Student: The target is small ribosomal subunit protein uS8 from the Parcubacteria group.

Target sequence: MVGDPIGDMFSRINNAGRAKKSVVAVPYSKIKMEIAKLLEKRGLAGEAARKGKKNRRAIELPLFYDESGSGKITEIKRVSKPSRRIYKGWRELKPVKGGTGLYIISTPFGIIDDKQARKLKVGGEILGEAW

Starting binder: MTEREILEEIIAIGMRLGERYRRIVEEYKRGNQDDADTEKMLSAIFKGLLESPEEPSDEAERLAQLIVRLVIILRRKRRARQ

Here is the predicted structure of the unmutated complex.
Amino acid sequence: MVGDPIGDMFSRINNAGRAKKSVVAVPYSKIKMEIAKLLEKRGLAGEAARKGKKNRRAIELPLFYDESGSGKITEIKRVSKPSRRIYKGWRELKPVKGGTGLYIISTPFGIIDDKQARKLKVGGEILGEAW
Amino acid sequence: MTEREILEEIIAIGMRLGERYRRIVEEYKRGNQDDADTEKMLSAIFKGLLESPEEPSDEAERLAQLIVRLVIILRRKRRARQ
């Protein structure tokens, strides 16, 4: 069931990373593309690309691995869910994995990370955290 | 603060914070100033704050917070009418 499209995206990324795939594909949506671009901006993934035909559009997101074969993304964890929304103010944002990860935060104006949230002292819905 | 008071403070800060924001506010004033124009202005200003390379001043931080508050109010109004 695709009752949580963002959770599905995170699962696909995690599964692709464990399988050491060079790219992961997820069904396209505007919010998913914004999440993918945030991961790209933070250097956790490659350049997100919209691919496919009008009835089967997808986001293709390149994944990075170090010399040992470990993924640049260790895990993306779903936090806020359709059944239980989680909101935090900027002061409540603790560093993810000692500062090496990030929060993926939904605001009325798009998806931002915890650095941007702290910069402007704004909070939002915590979609997930990645490290 | 009321919806009108928040909007007036956003406009006041935007007019004095810098040229980019003043231009956005002036474009808003030339339009219909309905809720759609207001959200467009708020989105443009917020984008500028995110793109700025410098640490935000106290006024810039307050502007960002006021914008988020006002957009939430406007979107709740739209949903309630449905």

All structures and binding changes here are computed predictions, unconfirmed by measurement.

Which direction does binding move with S43T?

Tutor: Nowhere; it is predicted to stay about flat. Binder Ser43, in helix 3, rests against target Phe109, and threonine does likewise. Its extra methyl group seems to add little, so serine stays.

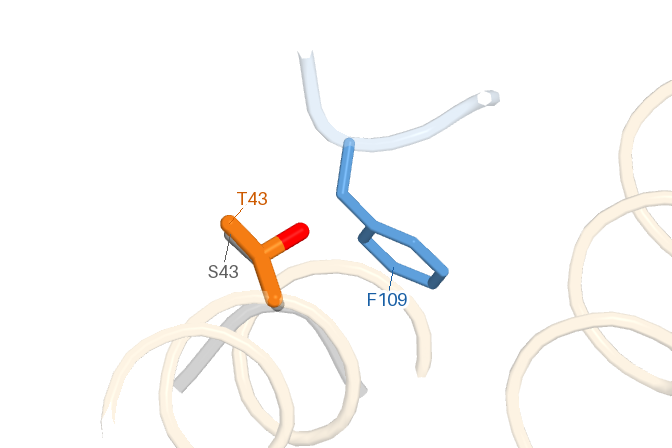
S43T beside target Phe109, with the old side chain gray, the new one orange and target residues blue. Each close-up shows one of several predicted models, with close polar atoms joined by dashes; only those that persist from model to model count as bonds in the text.

Student: What is your best estimate: does E61K strengthen, weaken or preserve binding?

Tutor: Preserves it, by this prediction. Binder Glu61, in helix 4, lies against target Lys121 and forms a salt bridge with it. Lysine touches target Leu120 instead. Since reversing the charge changes little, the bridge is probably worth little overall.

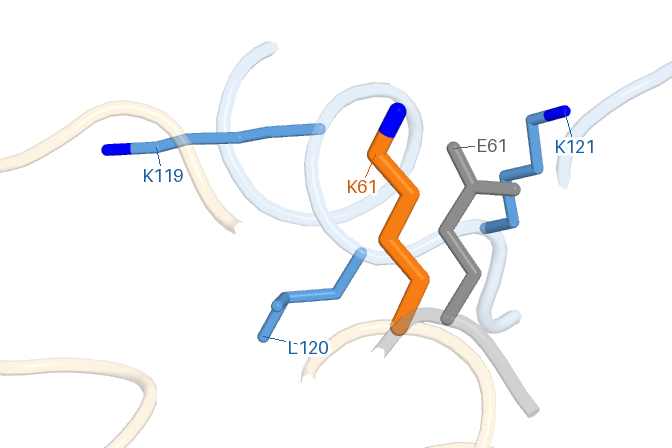
E61K with target Lys119, Leu120 and Lys121.

Student: Does binding survive E61D intact?

Tutor: No, it is predicted to weaken. Aspartate keeps the charge that pairs with target Lys121, on a shorter side chain. This mutant has no reliable modelled placement, so contacts cannot explain the drop, though aspartate's poor fit in helices may contribute.

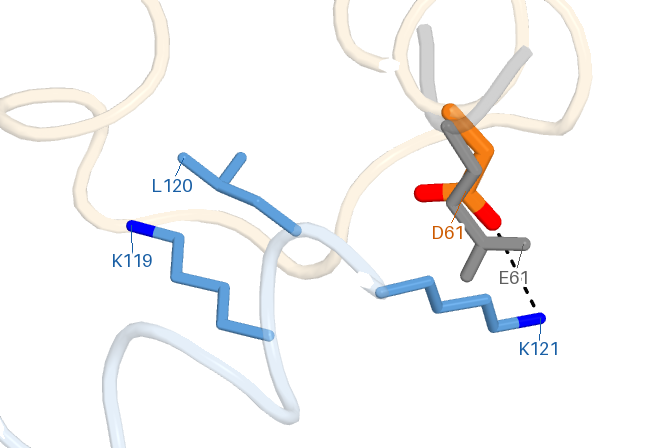
E61D with target Lys119, Leu120 and Lys121.

Student: If the L50V mutant were built, would it beat the starting design?

Tutor: Probably not; they are predicted to be even. Binder Leu50, in helix 3, touches target Ile112, Gln116 and Leu120. The smaller valine keeps Ile112 and makes a backbone hydrogen bond to Gln116, which may offset the lost packing.

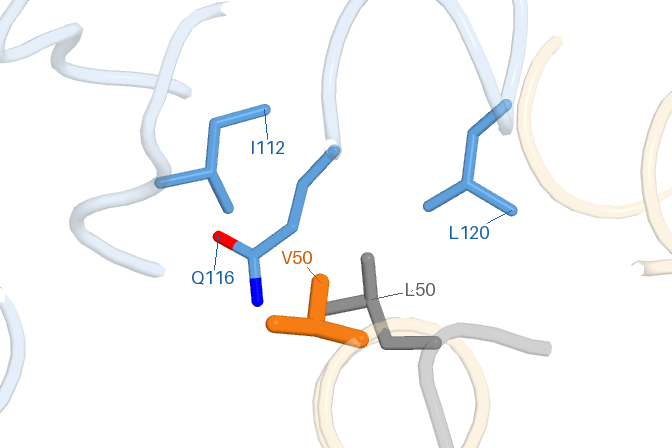
L50V with target Ile112, Gln116 and Leu120.

Student: Can you tell me whether I72V improves affinity?

Tutor: No, predicted affinity is steady. Neither isoleucine nor valine at this helix 4 position makes a lasting target contact here, which probably explains why trimming it matters little.

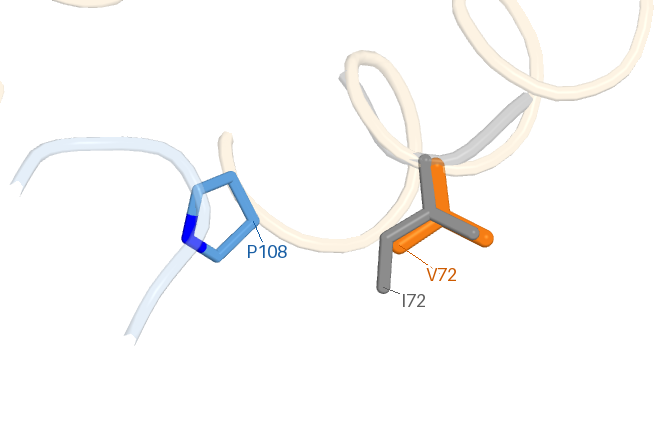
I72V with target Pro108.

Student: Up, down or flat: how does L50F affect binding?

Tutor: Down, in the prediction. Phenylalanine may be too bulky for leucine's place against target Ile112, Gln116 and Leu120, but there is no dependable model of this complex to check that against. The start remains the best design so far.

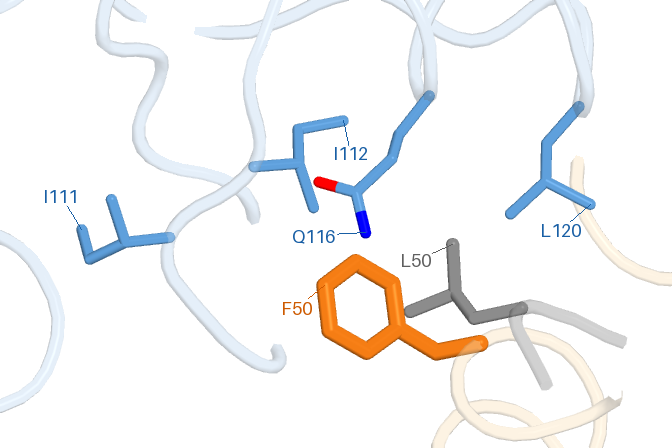
L50F with target Ile111, Ile112, Gln116 and Leu120.

Student: Which way does binding move with E61V?

Tutor: Upward, by a large predicted margin. Valine gives up the salt bridge but still sits against target Lys121. A compact nonpolar group may suit the hydrocarbon stretch of that lysine better than any of the charged residues, although the contacts alone hardly explain so big a gain. E61V is carried forward.

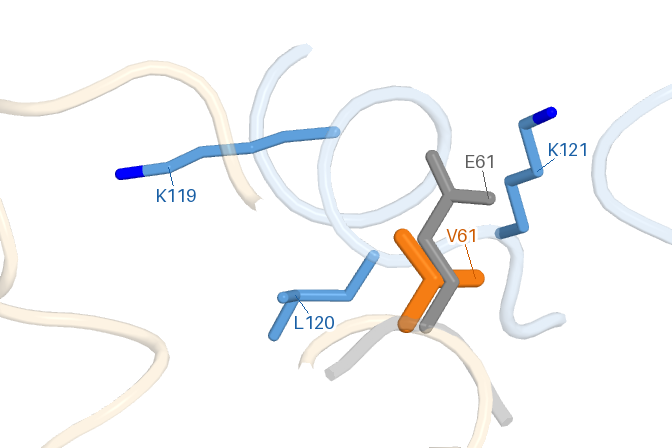
E61V with target Lys119, Leu120 and Lys121.

Student: Would you estimate that adding L49V strengthens, weakens or preserves binding?

Tutor: Weakens it greatly, by this prediction. Binder Leu49, in helix 3, leans on target Leu120. Valine still touches it, but binder Phe46, which reaches Leu120 in the best design so far, no longer does. The shorter, beta-branched side chain may unsettle the packing around it.

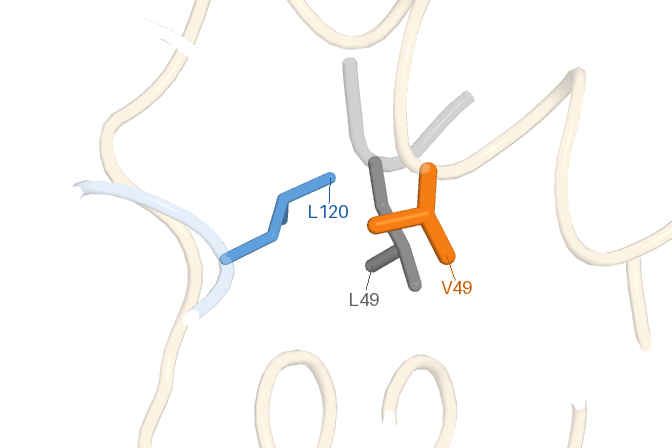
L49V with target Leu120.

Student: Does binding come through F46L intact?

Tutor: No, modelled binding weakens. Binder Phe46, in helix 3, spans target Phe109 and Leu120, whereas leucine reaches only Phe109. Binder Leu42, Ser43 and Ile67 also lose touch with Phe109, suggesting that the binder's ring organizes this whole hydrophobic patch.

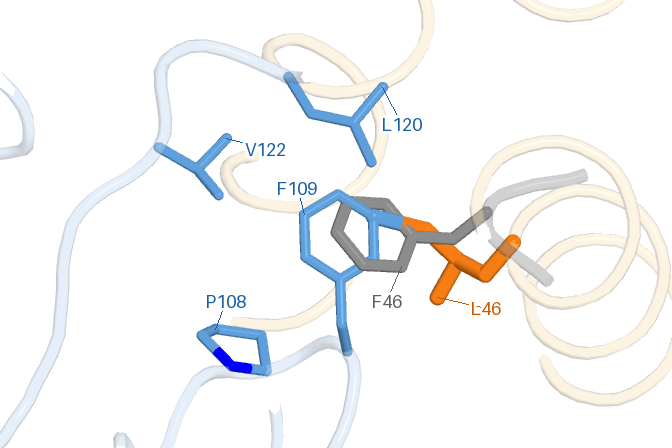
F46L with target Pro108, Phe109, Leu120 and Val122.

Student: Assuming F46Y were built, would it beat the best design so far?

Tutor: Probably not; it is expected to fall short. Tyrosine keeps target Phe109 but loses Leu120, and a new backbone hydrogen bond from binder Glu54 to target Lys119 does not make up for it. The added hydroxyl may sit poorly among nonpolar neighbors.

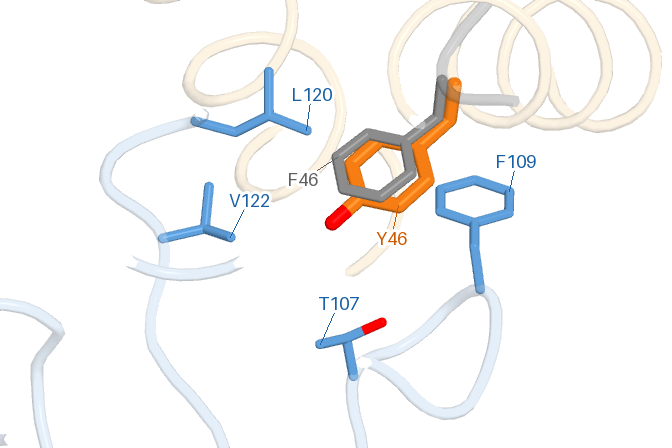
F46Y with target Thr107, Phe109, Leu120 and Val122.

Student: Does V71M improve affinity for the target?

Tutor: Yes, predicted affinity improves. Binder Val71, in helix 4, touches target Pro108 and Phe109. Methionine keeps both, and binder Val68 gains a contact with target Val122. The longer, flexible side chain may let the helix settle more snugly. V71M joins E61V.

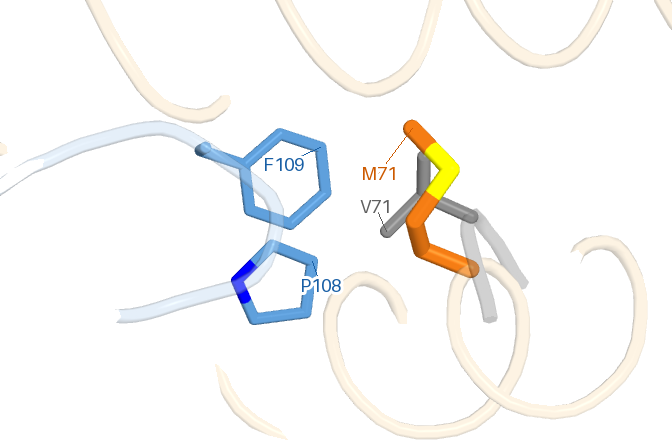
V71M with target Pro108 and Phe109.

Student: Up, down or flat: what does L50F do on top of E61V/V71M?

Tutor: Down again, as modelled. The ring touches target Ile112 and Gln116 but gives up leucine's contact with target Leu120, and binder Leu49 loses Leu120 too. This fits the idea that a rigid, bulky group pries the patch apart.

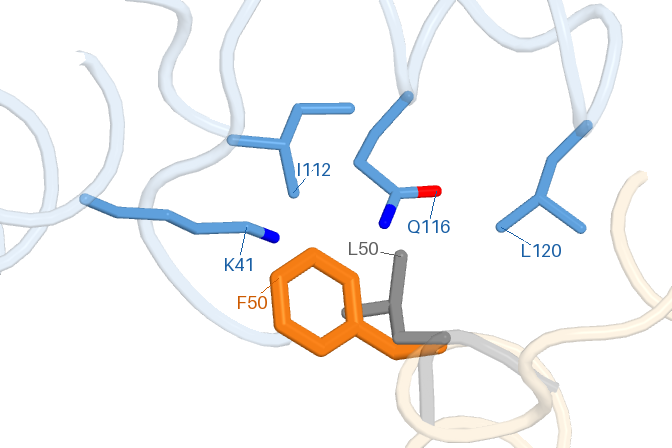
L50F with target Lys41, Ile112, Gln116 and Leu120.

Student: Where does binding go with L50K?

Tutor: Nowhere; the prediction is about flat. Lysine also keeps target Ile112 and Gln116 and loses Leu120, but binder Leu49 holds its contact. Its flexible hydrocarbon stem can probably stand in for leucine without crowding the neighbors. Leucine stays.

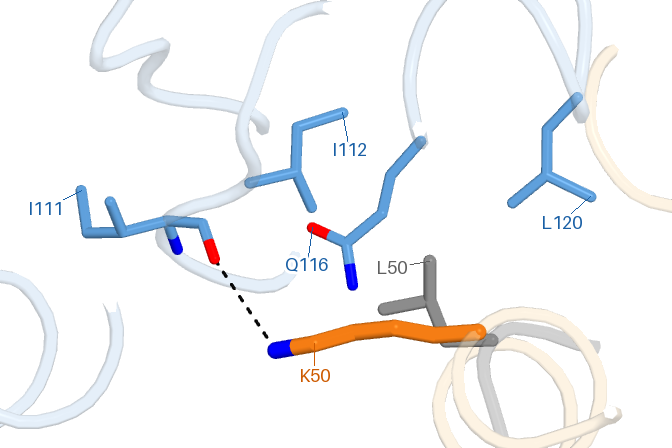
L50K with target Ile111, Ile112, Gln116 and Leu120.

Student: By your estimate, does P56D strengthen, weaken or preserve binding?

Tutor: Weakens it, according to the computation. Binder Pro56, in the loop between helices 3 and 4, nestles against target Lys119 and Leu120. Aspartate keeps only Lys119, with no salt bridge. The swap probably costs both nonpolar cover for Leu120 and stiffness in the loop.

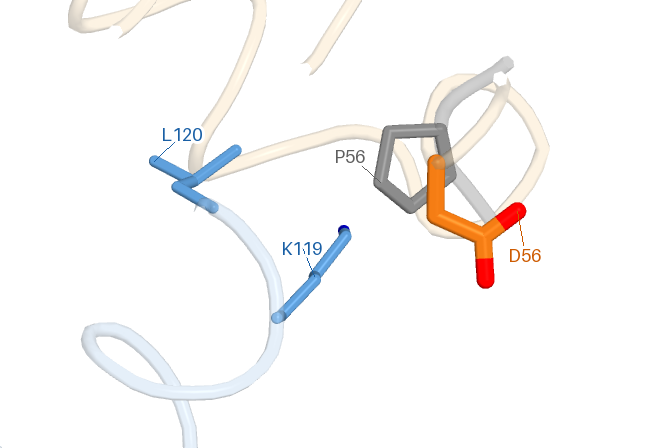
P56D with target Lys119 and Leu120.

Student: Does binding survive I67A intact?

Tutor: Yes, and it is predicted to improve. Binder Ile67, in helix 4, touches target Phe109, and alanine still does, while binder Ser43 loses that contact. No new contact explains the gain; perhaps the smaller side chain eases crowding around the target's ring. I67A is kept with E61V/V71M.

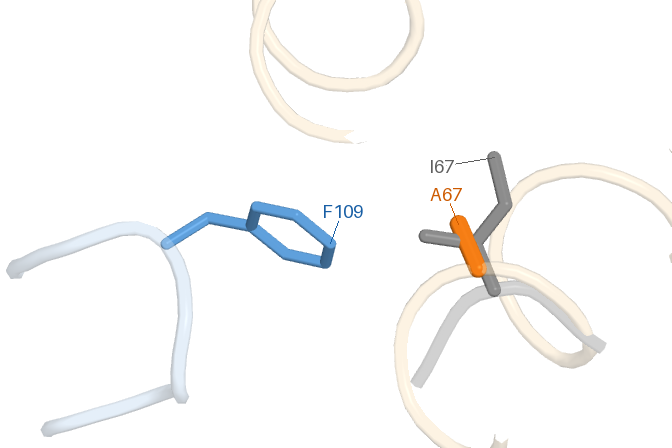
I67A with target Phe109.

Student: Would an R75K mutant outdo the best design so far?

Tutor: Probably not; they are expected to be even. Binder Arg75, in helix 4, lies on target Pro108 and hydrogen-bonds to its backbone. Lysine keeps only the packing, so that bond appears dispensable. With no gain, arginine stays.

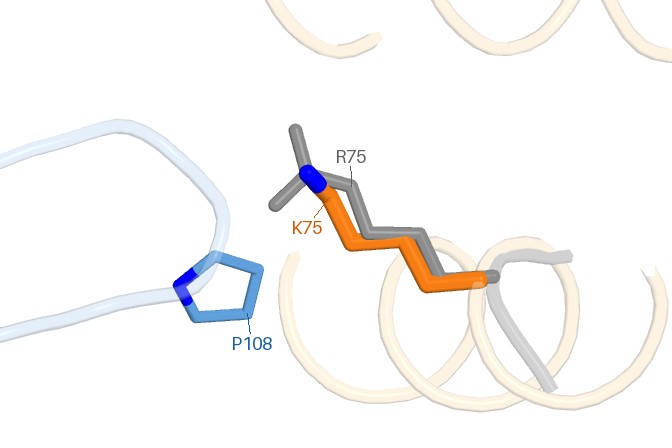
R75K with target Pro108.

Student: Can you say whether V68M improves affinity?

Tutor: No, computed affinity holds steady. Binder Val68, in helix 4, touches target Pro108, Phe109 and Val122, and methionine adds Thr107. The extra reach may be offset by the cost of ordering a flexible side chain. Valine stays.

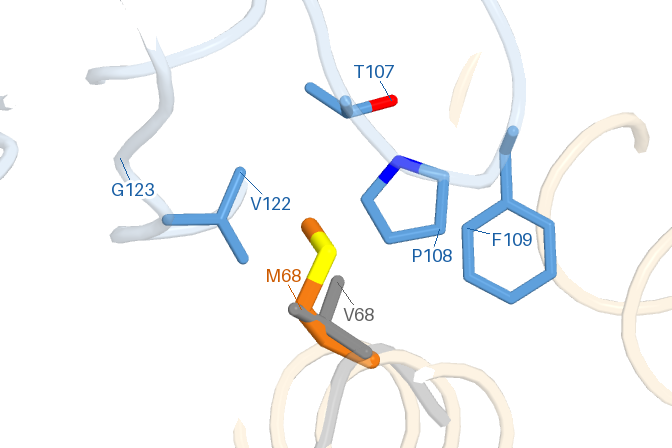
V68M with target Thr107, Pro108, Phe109 and Val122.

Student: Which design is best overall?

Tutor: The one carrying E61V/I67A/V71M, which is predicted to bind far better than the start.

Final binder: MTEREILEEIIAIGMRLGERYRRIVEEYKRGNQDDADTEKMLSAIFKGLLESPEEPSDEAVRLAQLAVRLMIILRRKRRARQ

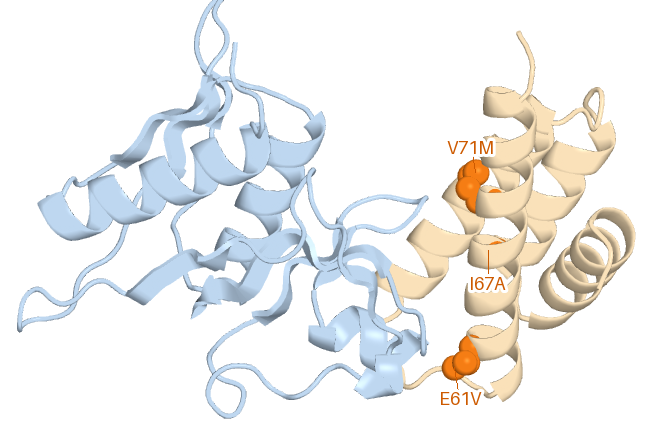
The whole final complex, with the target pale blue, the binder pale orange and the E61V/I67A/V71M side chains as orange spheres.

Student: What does this target want from a binder?

Tutor: The predictions favor well-fitted nonpolar packing around target Phe109 and Leu120. On the binder, that means phenylalanine at 46 to span both, with leucine at 49 and proline at 56 against Leu120. Along helix 4, they favor valine at 61 against target Lys121, a small alanine at 67 beside Phe109, and methionine at 71 over Pro108 and Phe109. Binder Ser52, Gln65 and Arg75 add hydrogen bonds, though the last seems optional and the other two are untested.

Binder positions 43, 68, 72 and 75 tolerate the similar residues tried, and 50 accepts leucine, valine or lysine. The predictions argue against phenylalanine at 50, leucine or tyrosine at 46, aspartate at 56 and especially valine at 49. They also disfavor the charged residues tried at 61, even the glutamate that pairs with the target's lysine.